A leucine at the tip of a helix marks one side of the site on our target, a VOC domain-containing protein from Actinomycetota. The site also takes in a second helix and a neighbouring strand. All structures and binding effects described here are predicted by a model, and none is an experimental finding.

The target sequence is: MTEQSVQTPIATFDLTVLDTAEPRKLAEFYCAVLGWRIEDASDDWITIRGSGGAGLAFQLAPDHVPPTWPDREVPQQSHLDLNVPNLDVGEQRVVALGARPTGIPGGDSTFRVFLDPSGHPFCLCLNAG

The starting design, a 70-residue minibinder, is: SYDYIIAEILEAYEIADDLVILFANLYDENGNLIDEGNGYFLYIDKEDGHKYAKIRKAATDEILYKVRID

Backbone model:
Amino acid sequence: MTEQSVQTPIATFDLTVLDTAEPRKLAEFYCAVLGWRIEDASDDWITIRGSGGAGLAFQLAPDHVPPTWPDREVPQQSHLDLNVPNLDVGEQRVVALGARPTGIPGGDSTFRVFLDPSGHPFCLCLNAG
Amino acid sequence: SYDYIIAEILEAYEIADDLVILFANLYDENGNLIDEGNGYFLYIDKEDGHKYAKIRKAATDEILYKVRID
Repeated sequence: MTEQSVQTPIATFDLTVLDTAEPRKLAEFYCAVLGWRIEDASDDWITIRGSGGAGLAFQLAPDHVPPTWPDREVPQQSHLDLNVPNLDVGEQRVVALGARPTGIPGGDSTFRVFLDPSGHPFCLCLNAG
Repeated sequence: SYDYIIAEILEAYEIADDLVILFANLYDENGNLIDEGNGYFLYIDKEDGHKYAKIRKAATDEILYKVRID
């Protein structure tokens, strides 16, 4: 393969998966937030995808316990960062969809932390512009 | 509950077959504002062997409207 780079990656990114007790509800939430569509759906798995090919999936975990972040009894291990052009408008719109604001970090910050309907923390981040 | 709901749609887009997210102002049959600027799912599902069109408030999961369509 002399014409192809030896730097061919071993894999390509596909999507990130979130565990949830309610895959359909969470998929609907993120489709509404991101303007994405449900691509595949089953009783225990739903994939959503944007027009640009980025994806998330929601895997049924009937025993899912929401993180207690910022408390550490049930710690967060990962979270989504999502870009918005305006934090106040973004907050208003995600709250209208069922997100809960945490009030963290507060002040003049360029991001705000919310909980999704399954209790996963996620950030709205102001676009770097 | 309401006999019917009038929606002033601010934004709408389809997220699956038979599933639309609406951002809307909702009014009762007399034109009184009942919700302003919230998110709602408009969808079709099957209940007790029949098809229904439903509006569910996204933030609360409350079913605001249900009508049999089959």

Each mutant is made from the incumbent, the best binder so far, and compared with it.

What happens when the binder's third strand takes Gly37 to Asn? Computed binding goes up, and the mutant becomes the incumbent. The glycine only grazes target Ala96, whereas asparagine hydrogen-bonds to target Gln92 through both backbone and side chain, which plausibly explains the gain. Elsewhere, binder Phe23 picks up contact with target Arg93, while binder Glu14 loses a backbone hydrogen bond to target Arg37.

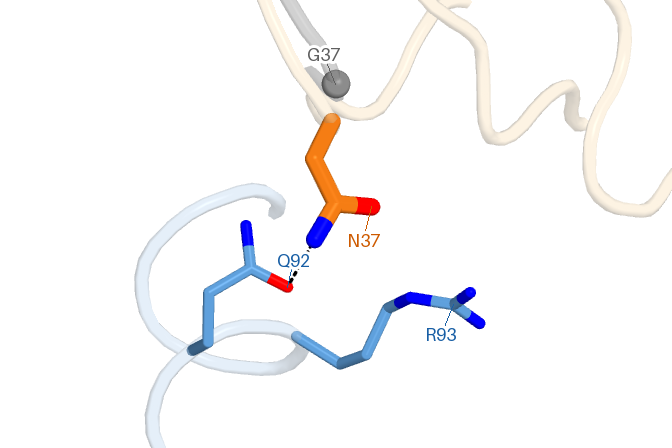
Gly37 to Asn, with the old residue in gray, the new one in orange, and target Gln92 and Arg93 in blue. Only one of the repeated predictions is pictured each time, with dashes for its possible hydrogen bonds; the text counts only contacts that most of the models share.

How does the binder fare with three strand mutations, Tyr13 to Asn, Ile21 to Tyr and Arg56 to Tyr? The set is predicted to impair binding and is dropped. Asn13 lacks the tyrosine's packing against target Ala32 and Gly35 and its hydrogen bond to the Ala32 backbone, and Tyr56 cannot replace the salt bridge to target Glu28. Tyr21 still covers target Ala32 and Leu97, though nearby packing shifts. The losses at 13 and 56 are likely causes, but this mutant cannot separate them.

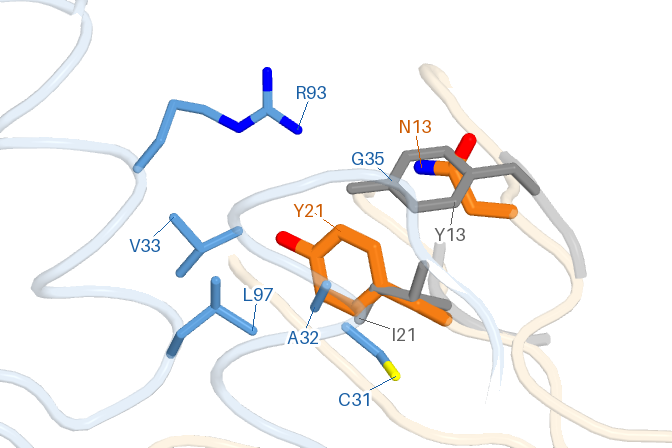
Tyr13 to Asn and Ile21 to Tyr, with target Cys31, Ala32, Val33, Gly35, Arg93 and Leu97.

What does Ala59 to Ile do in a binder loop? Computed binding drops sharply, so alanine stays. It lightly brushes the target from Val95 to Gly98, and with isoleucine the binder cannot be placed reliably. There may be too little room at this helix end for a branched side chain.

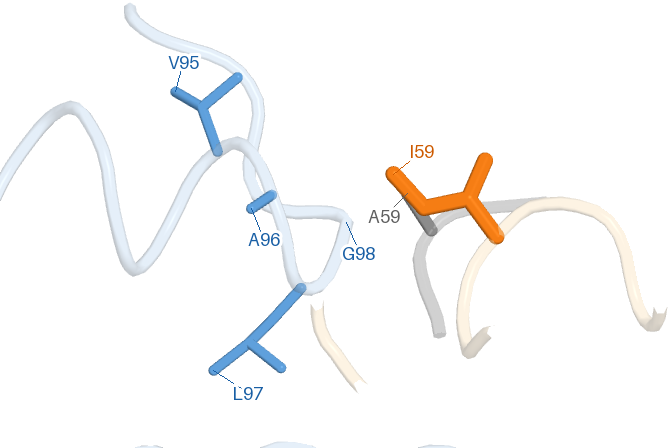
Ala59 to Ile beside target Val95, Ala96, Leu97 and Gly98.

And Phe23 to Glu, on the binder's second strand? It is predicted to impair binding severely and is discarded. The phenylalanine rests against target Arg93 and Leu97, while the mutant has no dependable bound arrangement. Glutamate might in principle pair with the arginine, but a nonpolar surface against the leucine appears to matter more.

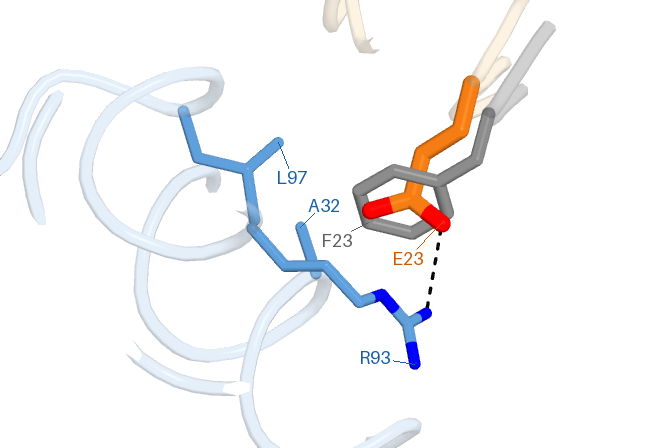
Phe23 to Glu, with target Ala32, Arg93 and Leu97.

What if Phe23 to Glu comes with Tyr13 to Val and Ile15 to Ala on the first strand? Computed binding falls far below the incumbent's, and none is kept. No convincing complex emerges. In the incumbent, Tyr13 covers target Ala32 and Gly35, and Ile15 meets target Glu28 and Cys31. Shrinking both probably costs packing, although Phe23 to Glu alone already produces a large drop.

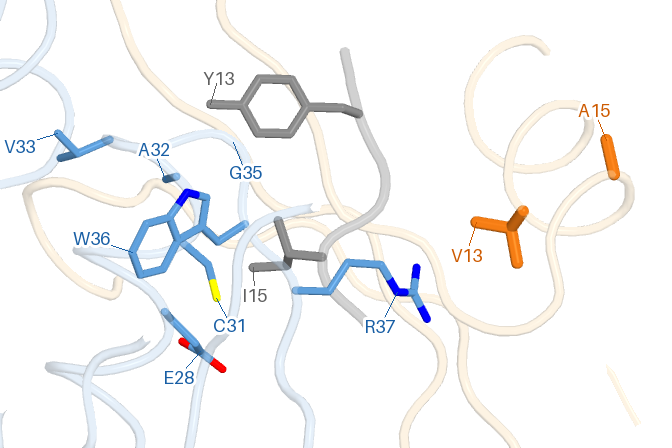
Ile15 to Ala and Tyr13 to Val laid onto the incumbent's pose, near target Glu28, Cys31, Ala32 and Gly35.

What follows from Leu10 to Glu, Leu22 to Phe and Tyr65 to Phe, on the first, second and fifth strands? The trio is predicted to improve binding, and all three are carried forward. Leu10 has no lasting contact with the target, but Glu10 forms a salt bridge with target Arg93, joining binder Glu11. Positions 22 and 65 make no stable contact before or after. The new charge pair is the most visible explanation, though effects within the binder's fold cannot be excluded.

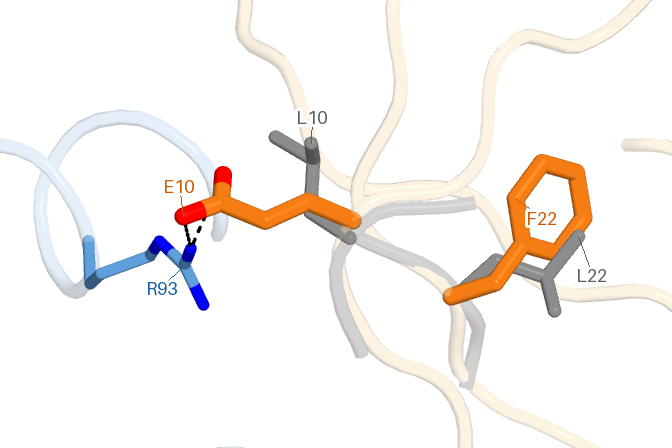
Leu10 to Glu and Leu22 to Phe, shown with target Arg93.

How does the loop mutation Ala58 to Ser turn out? Computed binding goes down, and the incumbent stands. Serine keeps alanine's packing against target Leu97 and adds a hydrogen bond to that residue's backbone, so the contacts do not explain the loss. Perhaps the bond fails to repay the cost of stripping water from the hydroxyl.

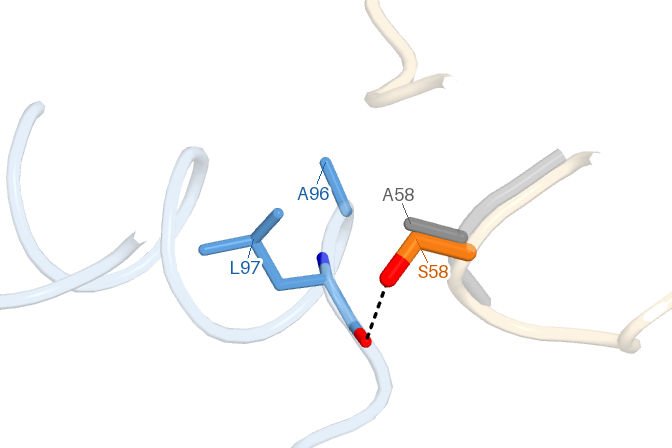
Ala58 to Ser next to target Ala96 and Leu97.

What about Asp61 to Ile, further along that loop? A large fall in computed binding rules it out. The aspartate forms a salt bridge with target Lys25, whereas isoleucine finds no lasting partner. Binder Asn37 also loses its backbone hydrogen bond to target Gln92, so the damage may reach beyond the missing charge.

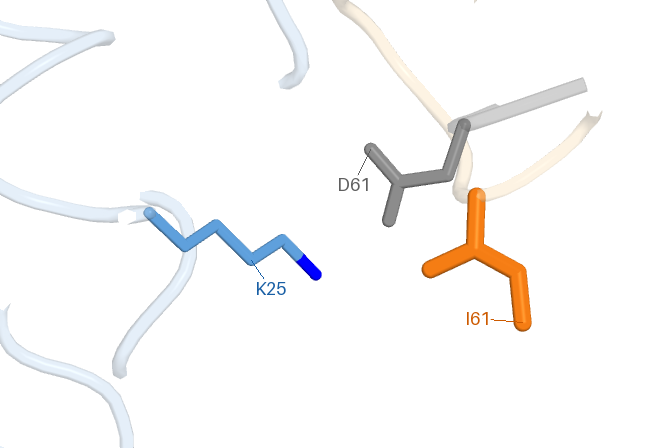
Asp61 to Ile, with target Lys25.

Suppose Ile15 to Tyr, Asn37 to Ala and Ala58 to Phe are made together: what results? The mutant is predicted to bind far more weakly and is set aside. Its position on the target is uncertain, leaving only the old contacts to reason from. Large rings may crowd target Glu28 and Cys31 at position 15 and target Leu97 at position 58, while alanine replaces the residue bonded to target Gln92. No single mutation can be blamed.

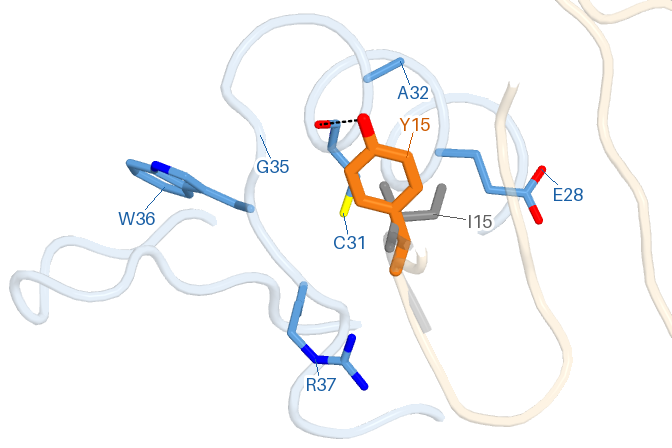
Ile15 to Tyr among target Glu28, Cys31, Ala32, Gly35, Trp36 and Arg37.

What is the effect of Phe23 to Pro? Computed binding goes down steeply, so phenylalanine remains. Packing against target Arg93 and Leu97 disappears, along with the salt bridges from binder Glu10 and Glu11 to Arg93 and the bond from binder Asn37 to target Gln92. Binder Glu14 does regain its backbone bond to target Arg37. Proline fits poorly in a strand, so sheet distortion may compound the loss of the ring.

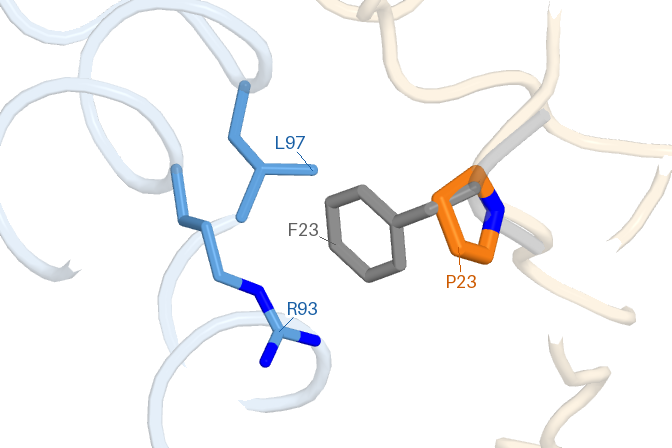
Phe23 to Pro opposite target Arg93 and Leu97.

Where do Glu14 to Leu, Asp17 to Ala and Asn38 to Met lead? Together they are predicted to impair binding greatly, and the incumbent is retained. Glu14 on the first strand and Asp17 in the following loop both form salt bridges with target Arg37. Leu14 preserves only the packing there, and Ala17 loses touch. Met38, on the third strand, packs against target Ala96 where asparagine merely skims it, but this apparently cannot offset the lost charge pairs.

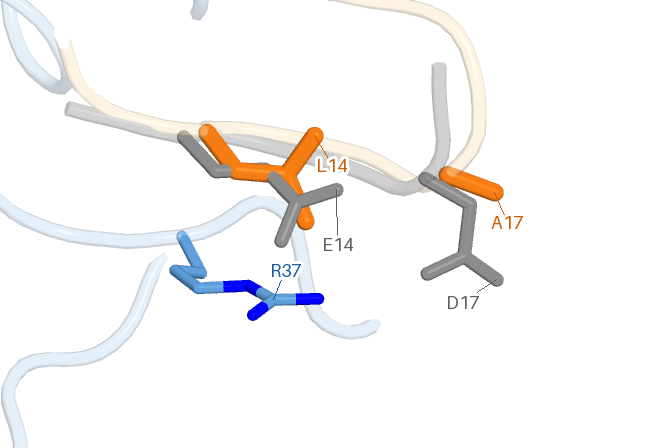
Glu14 to Leu and Asp17 to Ala around target Arg37.

What comes of Gly39 to Ala, on the third strand? It is predicted to improve binding and joins the incumbent. Glycine hardly reaches target Ala96, while alanine's methyl group sits against both Ala96 and Leu97. It probably fills a small nonpolar gap, and may also make the strand less flexible.

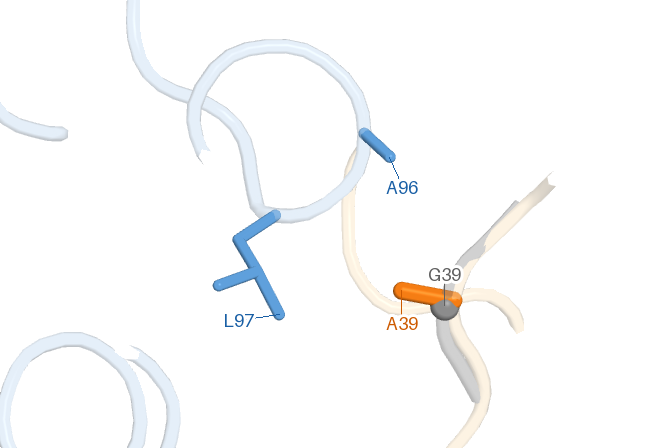
Gly39 to Ala, with target Ala96 and Leu97.

How does Ile15 to Gln compare? Computed binding is much lower, and isoleucine stays. Glutamine keeps the contact with target Cys31 and the backbone pairing with target Ile38, but trades packing on target Glu28 for a hydrogen bond to its backbone. Target Arg37 gains a bond from binder Glu14's backbone, yet loses its packing with Glu14 and its salt bridge with binder Asp17. A polar side chain seems to suit this spot poorly and to unsettle its neighbours.

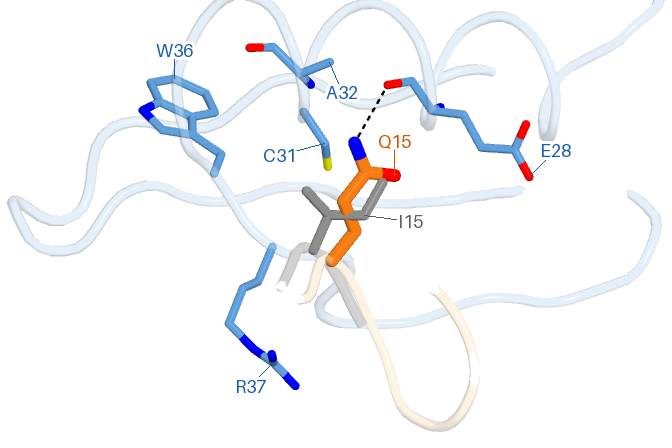
Ile15 to Gln amid target Glu28, Cys31, Ala32, Trp36 and Arg37.

What does Asp61 to Leu bring? Computed binding goes down, and the mutation is not kept. Like isoleucine, leucine gives up the salt bridge to target Lys25 and makes no stable contact in return. The penalty is milder, though against a different incumbent, and both results suggest that the negative charge is useful.

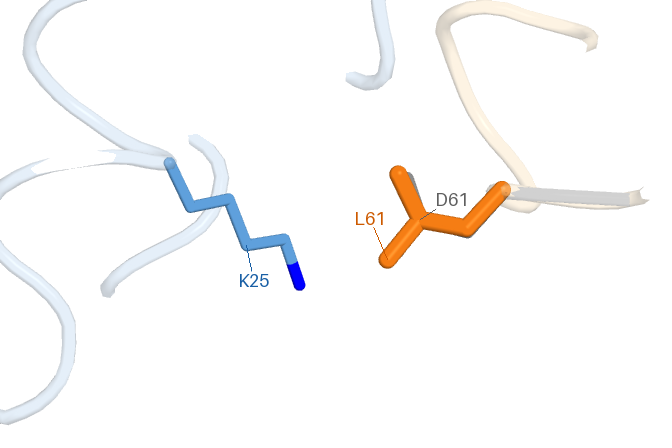
Asp61 to Leu near target Lys25.

How does the fourth strand take Arg56 to His? This is predicted to impair binding, so arginine is retained. Histidine, shorter and mostly uncharged, loses the salt bridge to target Glu28, as tyrosine does. The pairing of binder Asp61 with target Lys25 also goes, suggesting that the two bridges are linked.

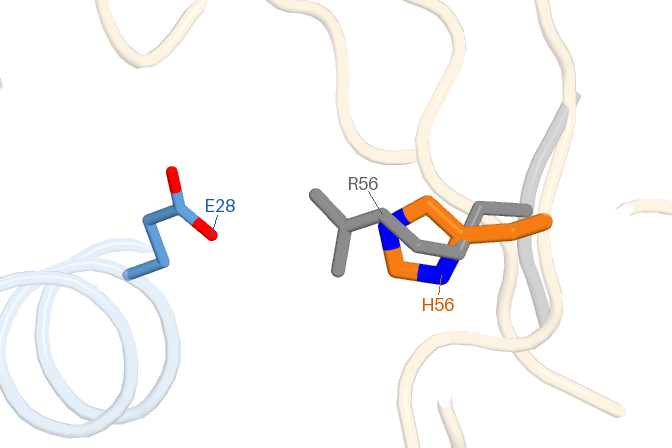
Arg56 to His, with target Glu28.

What happens with Glu10 to Leu, Leu19 to Glu and Asn32 to Asp? Computed binding falls heavily, leaving the incumbent in place. The mutant cannot be positioned with confidence. Leu10 cannot keep the salt bridge to target Arg93, and Glu19 puts a negative charge where the second strand rests on target Glu28. Binder Asn32 lies in a loop without stable target contact. Repulsion at 19 is plausible, but is not tested alone.

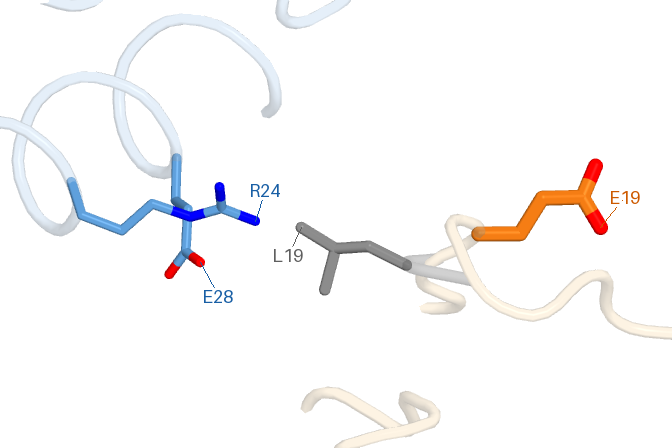
Leu19 to Glu laid onto the incumbent's pose, with target Arg24 and Glu28.

The best design overall carries Leu10 to Glu, Leu22 to Phe, Gly37 to Asn, Gly39 to Ala and Tyr65 to Phe. Its computed binding is far better than the starting design's, and its interface is modelled with confidence.

Its sequence is: SYDYIIAEIEEAYEIADDLVIFFANLYDENGNLIDENNAYFLYIDKEDGHKYAKIRKAATDEILFKVRID

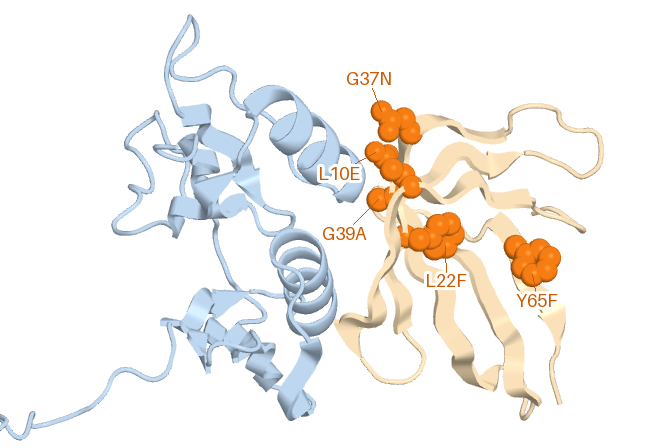
The final complex, with the target in pale blue, the binder in pale orange and side chains that differ from the start as orange spheres.

Against this target, the predictions favor a nonpolar centre on the binder's sheet: Ile15 and Leu19 against target Glu28, Tyr13 and Ile21 over target Ala32, and Phe23 on target Arg93 and Leu97. Ile15 also pairs its backbone with target Ile38. Around target Ala96 and Leu97 they favor small nonpolar side chains, with alanine at binder positions 39, 58 and 59, while binder Asn37 bonds to target Gln92.

Around that centre they favor complementary charges: binder Glu10 and Glu11 for target Arg93, Glu14 and Asp17 for target Arg37, Arg56 for target Glu28, and Asp61 for target Lys25. The evidence for positions 10, 13, 14, 17, 19 and 21 comes from combined mutations, and for 11 from contacts alone. The predictions disfavor removing those charges, adding bulk at 59, placing glutamate or proline at 23, and making 15 or 58 polar, even when a new hydrogen bond results.